# Side-chain substitutions in a nanobody designed against a plant K Homology domain

The target was a K Homology domain-containing protein from flowering plants (Mesangiospermae), possibly a single domain of it, and the binder was a 116-residue nanobody. All structures and binding outcomes here were predicted computationally, and none was measured experimentally.

Target sequence: MYRGSQPAIITSTTVEVVVPRSLVPIIHGEDGACLKQIRQFSDAKITITEPKPGSAETVIIISGTPEQTHAAQSLIQAFVMSERESA

Starting nanobody: EVQLVESGGGLVQAGGSLRLFCAASGFTDSSSPMAWLRQAPGKRREWVALIESNGRTLYADSVKDRFTISRDNAKNTVSLQMNSLKPEDTAIYFCARLYDLFNYLWGQGTQVTVSS

Here is the predicted structure of the unmutated complex.
Amino acid sequence: MYRGSQPAIITSTTVEVVVPRSLVPIIHGEDGACLKQIRQFSDAKITITEPKPGSAETVIIISGTPEQTHAAQSLIQAFVMSERESA
Amino acid sequence: EVQLVESGGGLVQAGGSLRLFCAASGFTDSSSPMAWLRQAPGKRREWVALIESNGRTLYADSVKDRFTISRDNAKNTVSLQMNSLKPEDTAIYFCARLYDLFNYLWGQGTQVTVSS
């Protein structure tokens, strides 16, 4: 058996975003609609971790190219901004 | 001090068009994404359109194919072309600059009123 010759040339990055756990429902959206849109827009892998017991924060893990992770963060911010600024 | 100023709002008949403008004053960073949000009376503020620094765009389902966001980095402006307007589009429209998840700047808004 010989090694494959095709290198992995695309640099994948992982971004960890610490957020208040109160923002998780906003980022998910009703029936996960917001999270689905974030994934579709960015094409990034997004995982919302379970917060540790007693923690007020949780971590969102975003993986992909720099362009993909940046797009995911941008849309997450737009959803958070929509809810936080509502009367 | 950096400020965002929206303009171009007004009264328009249903089916009509308007173009909103957002200009930044003071020192600005052109690498940040920009967005338009709107708030109708008695309703939550909702995002409308987003444009990345590289020009990639996204729209809320309610305005897709009717609204177009664009940016001019040389003039430090963002615009929103709104076509086929409906009474449901009546709102105060806000321009926003998104620095990171918790840091954003937005203006005072411009009123758009669509009459039936």
């Amino acid at each position: 058996m010989y090694r494959g010759s095709q290198p992995a040339i695309i640099t994948s990055t992982t971004v960890e975003v610490v957020v208040p756990r109160s923002l998780v429902p906003i980022i998910h959206g009703e029936d996960g609609a917001c999270l689905k849109q974030i994934r579709q827009f960015s094409d990034a892998k997004i995982t919302i971790t379970e917060p540790k017991p007693g923690s007020a924060e949780t971590v969102i893990i975003i993986s992909g190219t720099p362009e993909q992770t940046h797009a995911a963060q941008s849309l997450i911010q737009a959803f958070v901004m929509s809810e936080r600024e509502s009367a | 001090e950096v400020q965002l100023v929206e303009s171009g709002g007004g009264l328009v008949q249903a089916g009509g068009s308007l173009r909103l403008f957002c200009a930044a004053s003071g020192f600005t960073d052109s690498s940040s994404p920009m967005a338009w949000l709107r708030q109708a009376p008695g309703k939550r503020r909702e995002w409308v359109a987003l444009i990345e620094s590289n020009g990639r765009t996204l729209y809320a389902d309610s305005v897709k194919d009717r609204f177009t966001i664009s940016r001019d980095n040389a003039k430090n402006t963002v615009s929103l072309q709104m076509n086929s307007l409906k009474p449901e589009d009546t709102a105060i429209y806000f321009c926003a600059r998104l620095y990171d998840l918790f840091n954003y700047l937005w203006g005072q808004g411009t009123q758009v009123t669509v009459s039936s």

Residues are numbered sequentially along each chain, not by an antibody scheme. The starting design lay along the target helix bearing His70, Ser74, Gln77 and Met81. Its CDR2 covered target Phe41, while CDR3 hydrogen-bonded to target Gln77 and reached target Val19, Pro20 and Leu23. The framework also took part, with Trp47 resting on target Leu75, Ala78 and Phe79, and Leu37 and Trp106 on target Met81. Each variant was made from the baseline, the best design up to that point, and compared with it.

1. When Pro33Met was introduced into CDR1, predicted binding stayed about the same. Proline had packed against target His70 and Ser74, whereas methionine met only Ser74, and binder Leu50 lost its contact with that serine. The longer side chain offered no evident advantage, and proline was retained.

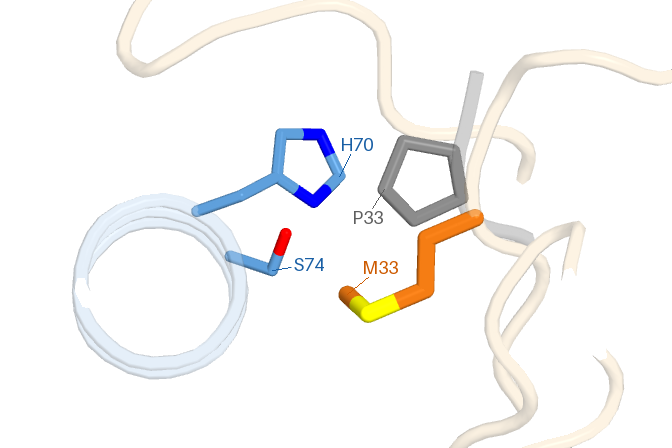
Pro33Met near target His70 and Ser74, with the old side chain gray, the new one orange and target residues blue. These views use one predicted model apiece and draw its polar contacts as dashes; only those that persist from model to model count as bonds in the text.

2. For Tyr104Trp in CDR3, the prediction was essentially unchanged from the baseline. Tyrosine had rested on target Met81, but tryptophan could not be placed reliably, leaving the result without a structural explanation. Tyrosine stayed.

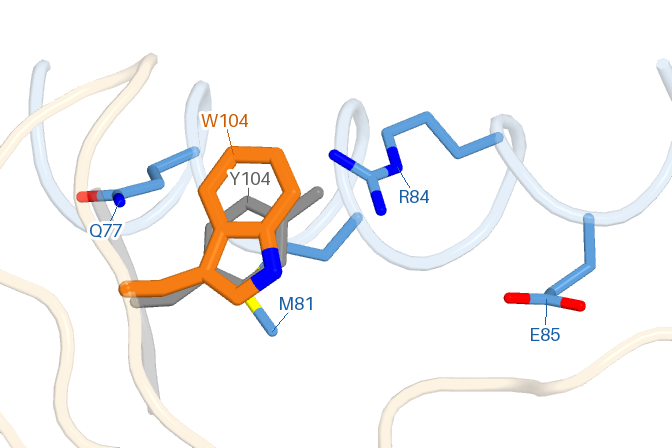
Tyr104Trp with target Gln77, Met81, Arg84 and Glu85.

3. Judged against the baseline, Arg56Lys + Asp100Thr conferred improved predicted binding and became the new baseline. In CDR2, lysine packed on target Phe41 and hydrogen-bonded to its backbone, as arginine had. In CDR3, threonine preserved the backbone hydrogen bond to target Gln77. The new contacts lay nearby, between binder Leu101 and target Val17 and between binder Tyr104 and target Gln77. CDR3 may have settled more closely, but neither substitution could be credited alone.

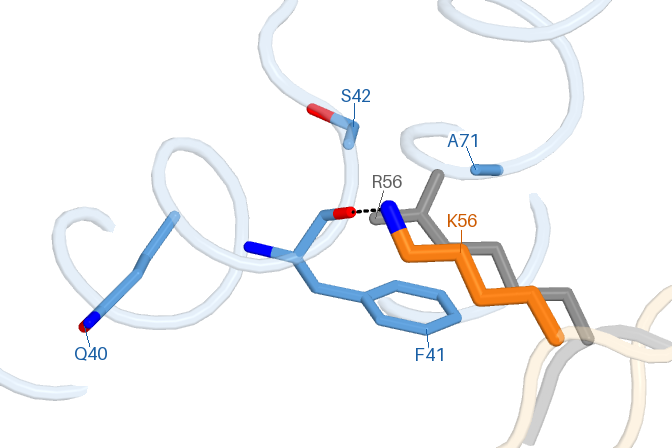
Arg56Lys with target Gln40, Phe41, Ser42 and Ala71.

4. The CDR2 variant Glu52Tyr gave a large loss in predicted affinity and was discarded. Glutamate had hydrogen-bonded to target Ser74, and the model found no dependable arrangement for tyrosine. The rigid ring may have been too bulky for the space beside the target helix.

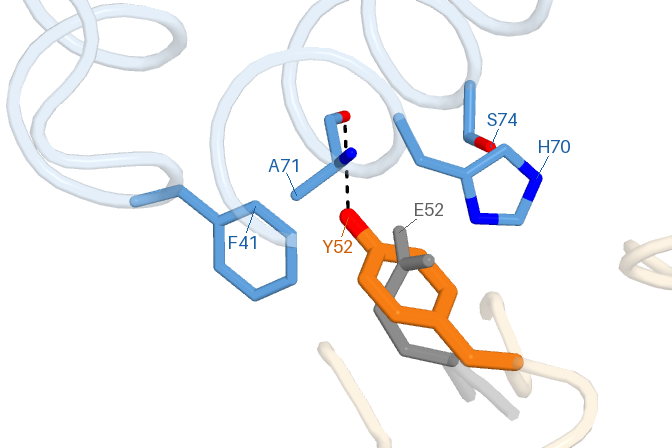
Glu52Tyr with target Phe41, His70, Ala71 and Ser74.

5. With Glu52Leu at the same position, binding was predicted to improve, and the substitution was carried forward. Leucine gave up the hydrogen bond to target Ser74 and packed on target Phe41 and Ala71, while binder Pro33 gained contact with target His70. A medium-sized aliphatic group probably suited this nonpolar patch better than a carboxylate, which is costly to remove from water.

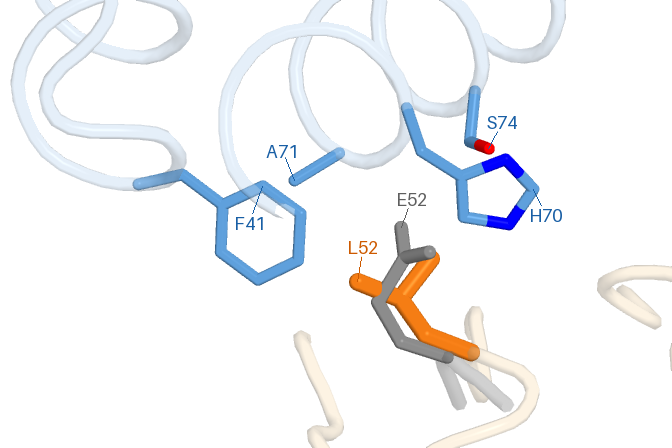
Glu52Leu with target Phe41, His70, Ala71 and Ser74.

6. For Lys56Leu, computed binding was much weaker than the baseline, so lysine was kept. Leucine's placement was uncertain. Both arginine and lysine had lain against target Phe41 while donating a hydrogen bond to its backbone. Leucine is shorter and has no side-chain donor, which suggested that hydrophobicity alone was insufficient here.

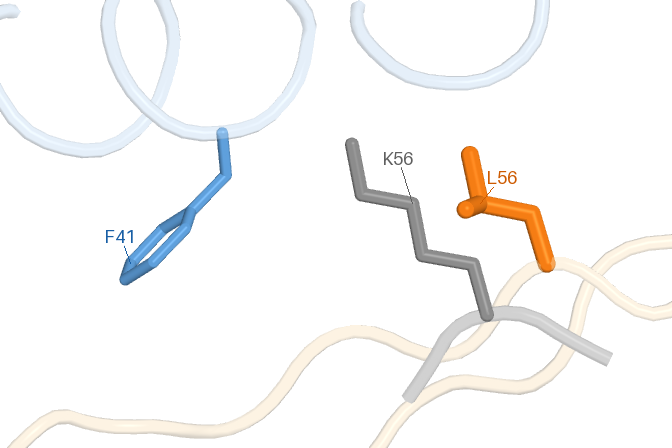
Lys56Leu beside target Phe41.

7. Relative to the baseline, Tyr104Leu greatly diminished predicted binding and was not adopted. Leucine still packed on target Met81. Binder Arg44 exchanged contact with target Glu85 for a salt bridge to target Glu83, and binder Leu52 and Leu98 gained contacts with target His70 and Ser74, respectively. These changes did not account for so large a loss.

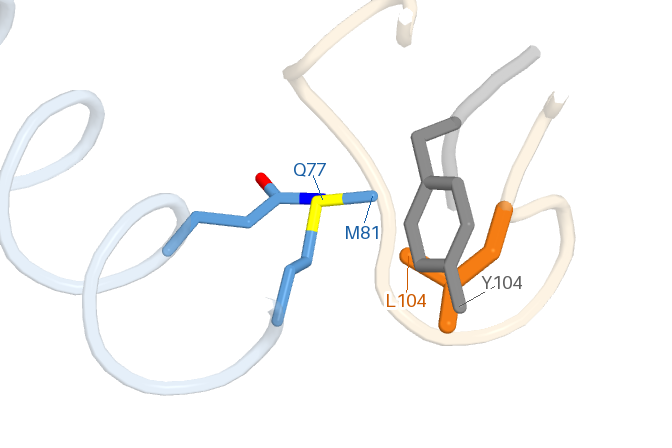
Tyr104Leu with target Gln77 and Met81.

8. The variant Leu52Ile was about level with the baseline in predicted affinity. Isoleucine kept the packing on target Phe41 and Ala71 and added target His70. Binder Ser53 also hydrogen-bonded to that histidine, and binder Arg44 met target Arg84. The added contacts brought no clear benefit, and although either aliphatic isomer appeared to fit, leucine remained.

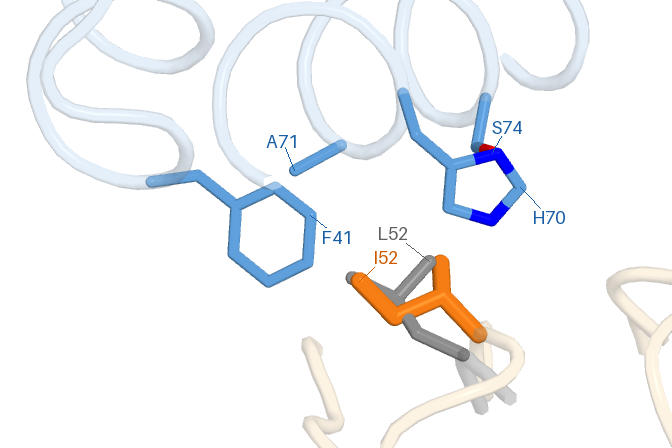
Leu52Ile with target Phe41, His70, Ala71 and Ser74.

9. When Tyr104Glu was introduced, predicted binding improved, establishing a new baseline. Glutamate maintained tyrosine's packing on target Met81, packed against and hydrogen-bonded to target Gln77, and formed a salt bridge with target Arg84. Its methylene groups could apparently serve the methionine while its carboxylate engaged the polar neighbors. Leucine, which fared far worse, was the only residue tried here with no polar side-chain group.

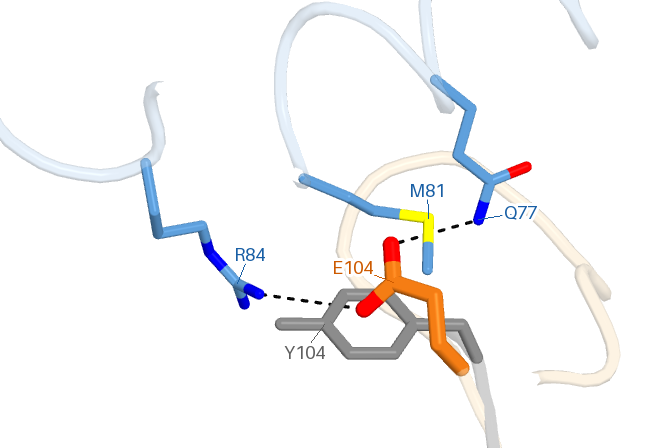
Tyr104Glu with target Gln77, Met81 and Arg84.

10. For Phe102Tyr in CDR3, predicted binding was about unchanged, and phenylalanine was retained. Phenylalanine had covered target Pro20, Leu23 and Val80, and tyrosine kept the first two. The shared aromatic ring seemed sufficient, with the hydroxyl adding no hydrogen bond to the target.

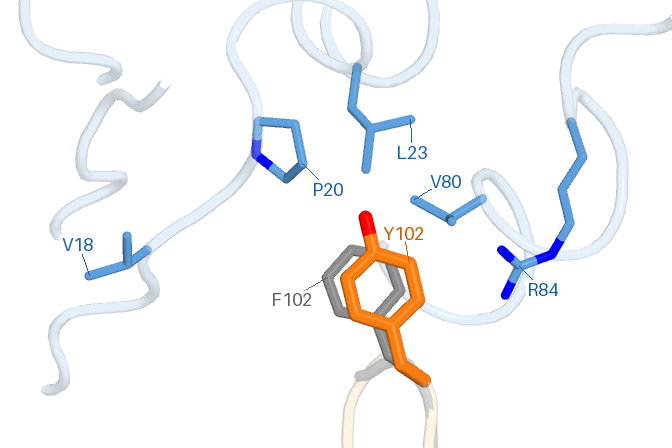
Phe102Tyr with target Val18, Pro20, Leu23, Val80 and Arg84.

11. Compared with the baseline, Phe102Arg conferred weaker predicted binding and was set aside. Arginine only grazed target Pro20 and Glu57, leaving target Leu23 and Val80. Binder Tyr99 gained a backbone hydrogen bond to target Gln77, but binder Glu104 no longer packed there. A flexible, charged side chain was probably a poor cover for this hydrophobic patch.

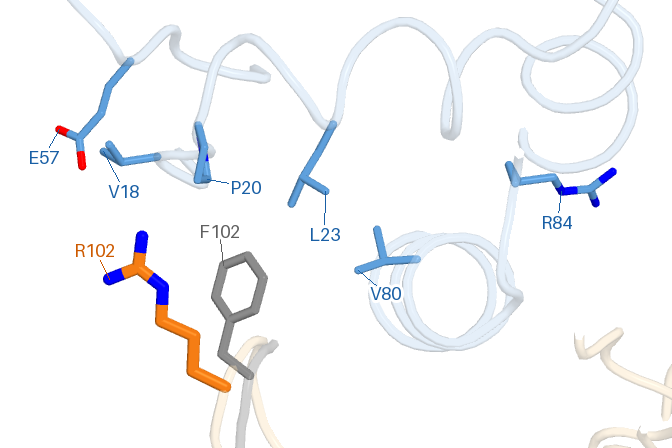
Phe102Arg with target Val18, Pro20, Leu23, Glu57, Val80 and Arg84.

12. The CDR3 variant Leu101Phe showed a loss in predicted affinity, so leucine stayed. Leucine had packed on target Gln77 and Val80. Phenylalanine kept Gln77 and reached target Val17, Gln73 and Ile76, but left Val80. The larger ring may have been unable to occupy leucine's site, and its wider contacts did not compensate.

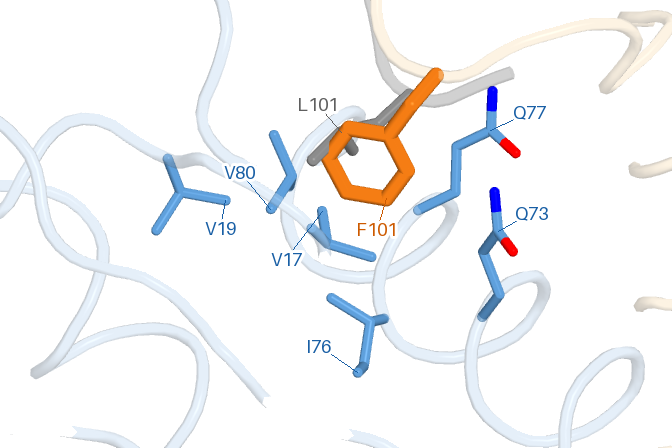
Leu101Phe with target Val17, Val19, Gln73, Ile76, Gln77 and Val80.

13. With Phe102Ile in place, binding was predicted to weaken, and the variant was dropped. Isoleucine made no persistent contact with the target. Binder Tyr99 gained a backbone hydrogen bond to target Gln77, but binder Glu104 lost its hydrogen bond there, and binder Leu50 and Leu98 parted from target Ser74 and Met81, respectively. Taken with the tyrosine and arginine variants, this suggested that position 102 needed the reach and flat face of an aromatic ring.

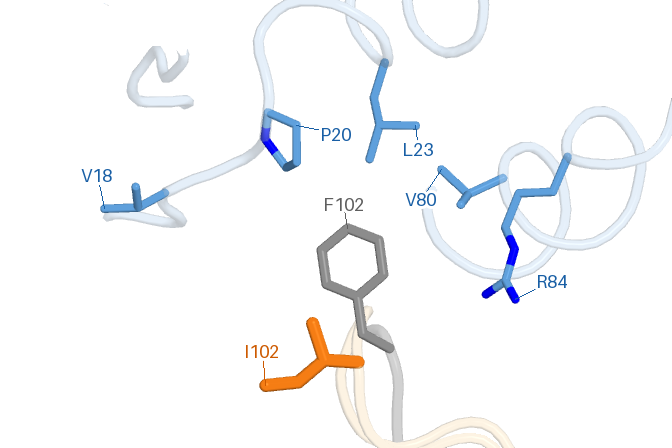
Phe102Ile with target Val18, Pro20, Leu23, Val80 and Arg84.

14. For Pro33Ser, computed binding fell below the baseline, and proline was kept. Serine replaced proline's packing on target His70 and Ser74 with hydrogen bonds to both, and binder Phe102 gained contact with target Val19. Since methionine had been tolerated, the loss plausibly reflected missing nonpolar surface more than a need for proline's rigidity. Hydrogen bonds that merely replace those to water often gain little.

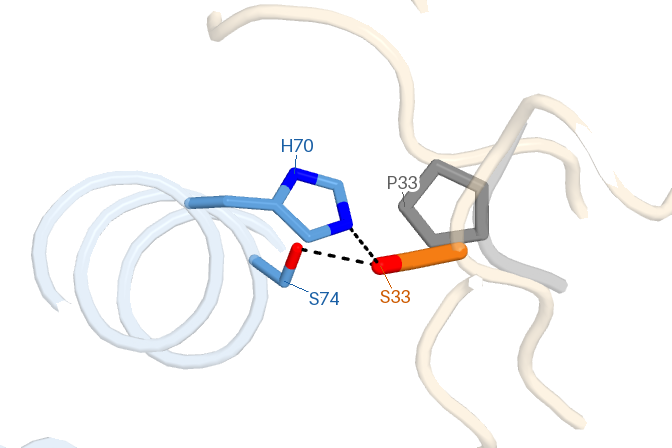
Pro33Ser with target His70 and Ser74.

15. Judged against the baseline, Leu58Ala in CDR2 improved predicted binding and was carried forward. Leucine had packed on target Phe41 and Leu75, while alanine touched only Phe41. The adjacent binder Tyr59, however, gained a backbone hydrogen bond to target Gln37. Removing bulk may have allowed this stretch of backbone to approach the target.

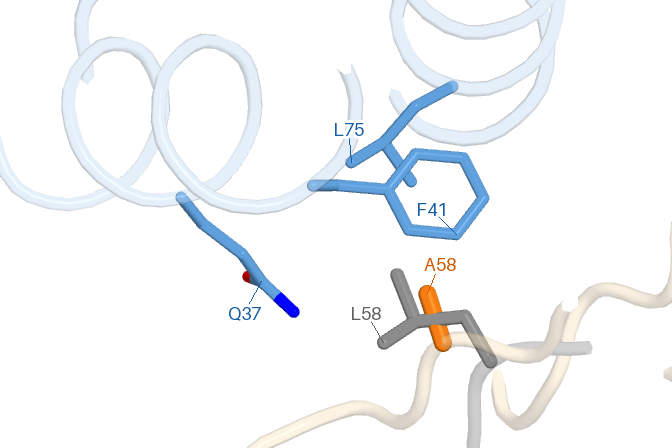
Leu58Ala with target Gln37, Phe41 and Leu75.

16. The CDR3 variant Tyr99Phe left predicted affinity about where it was and was not adopted. Both rings made only glancing contact with target Gln77, so the hydroxyl probably mattered little. Binder Ala58 picked up contact with target Leu75, without evident benefit.

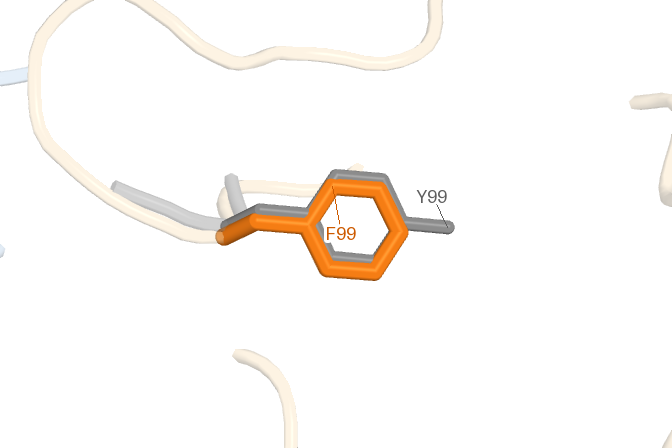
Tyr99Phe, with no target residue near enough to be drawn.

17. When Asn54Asp was introduced into CDR2, predicted binding stayed about the same, and asparagine remained. Neither side chain held a steady contact with the target, so the added negative charge presumably had no partner to attract or repel.

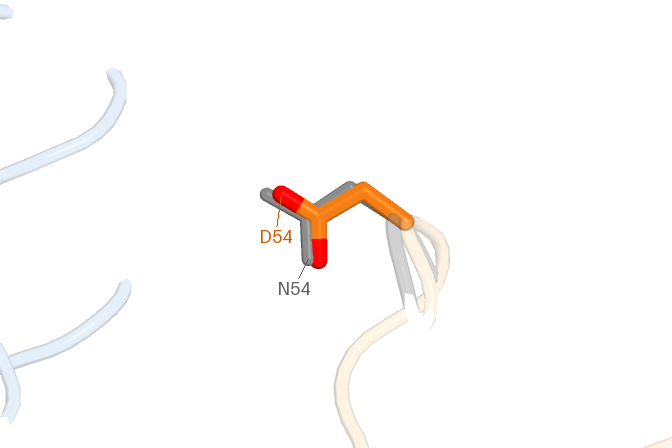
Asn54Asp, with no target residue within drawing range.

The best design overall was variant 15, carrying Glu52Leu + Arg56Lys + Leu58Ala + Asp100Thr + Tyr104Glu. It was predicted to bind far better than the starting nanobody, and its interface was modelled with confidence.

Final nanobody: EVQLVESGGGLVQAGGSLRLFCAASGFTDSSSPMAWLRQAPGKRREWVALILSNGKTAYADSVKDRFTISRDNAKNTVSLQMNSLKPEDTAIYFCARLYTLFNELWGQGTQVTVSS

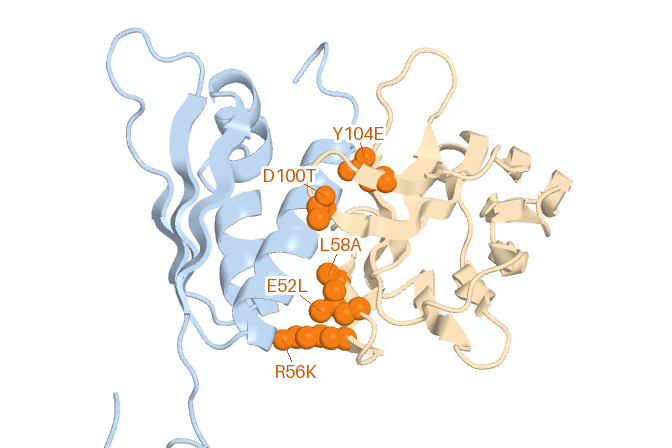
The final complex, with the target pale blue, the binder pale orange and side chains that differ from the start as orange spheres.

Around target Phe41, the predictions favored a medium aliphatic residue at binder position 52, a long hydrogen-bond donor such as lysine at 56, and a small residue at 58. Beside target His70 and Ser74, they favored nonpolar packing from position 33. In CDR3, they favored leucine at 101 against target Gln77 and Val80, an aromatic ring at 102 over target Pro20 and Leu23, and glutamate at 104. That glutamate still engaged target Gln77 and Met81 in the final model, although its salt bridge to target Arg84 was not seen there. Binder Trp47, Leu50, Leu98 and Trp106 also packed along the target's helical face, but were never varied.

The predictions disfavored aromatic bulk at 52 and 101, leucine at 56 and 104, arginine or isoleucine at 102, and serine at 33, while conservative changes at 54 and 99 mattered little. Overall, they rewarded side chains whose size and polarity matched the local surface, and additional contacts alone were an unreliable guide.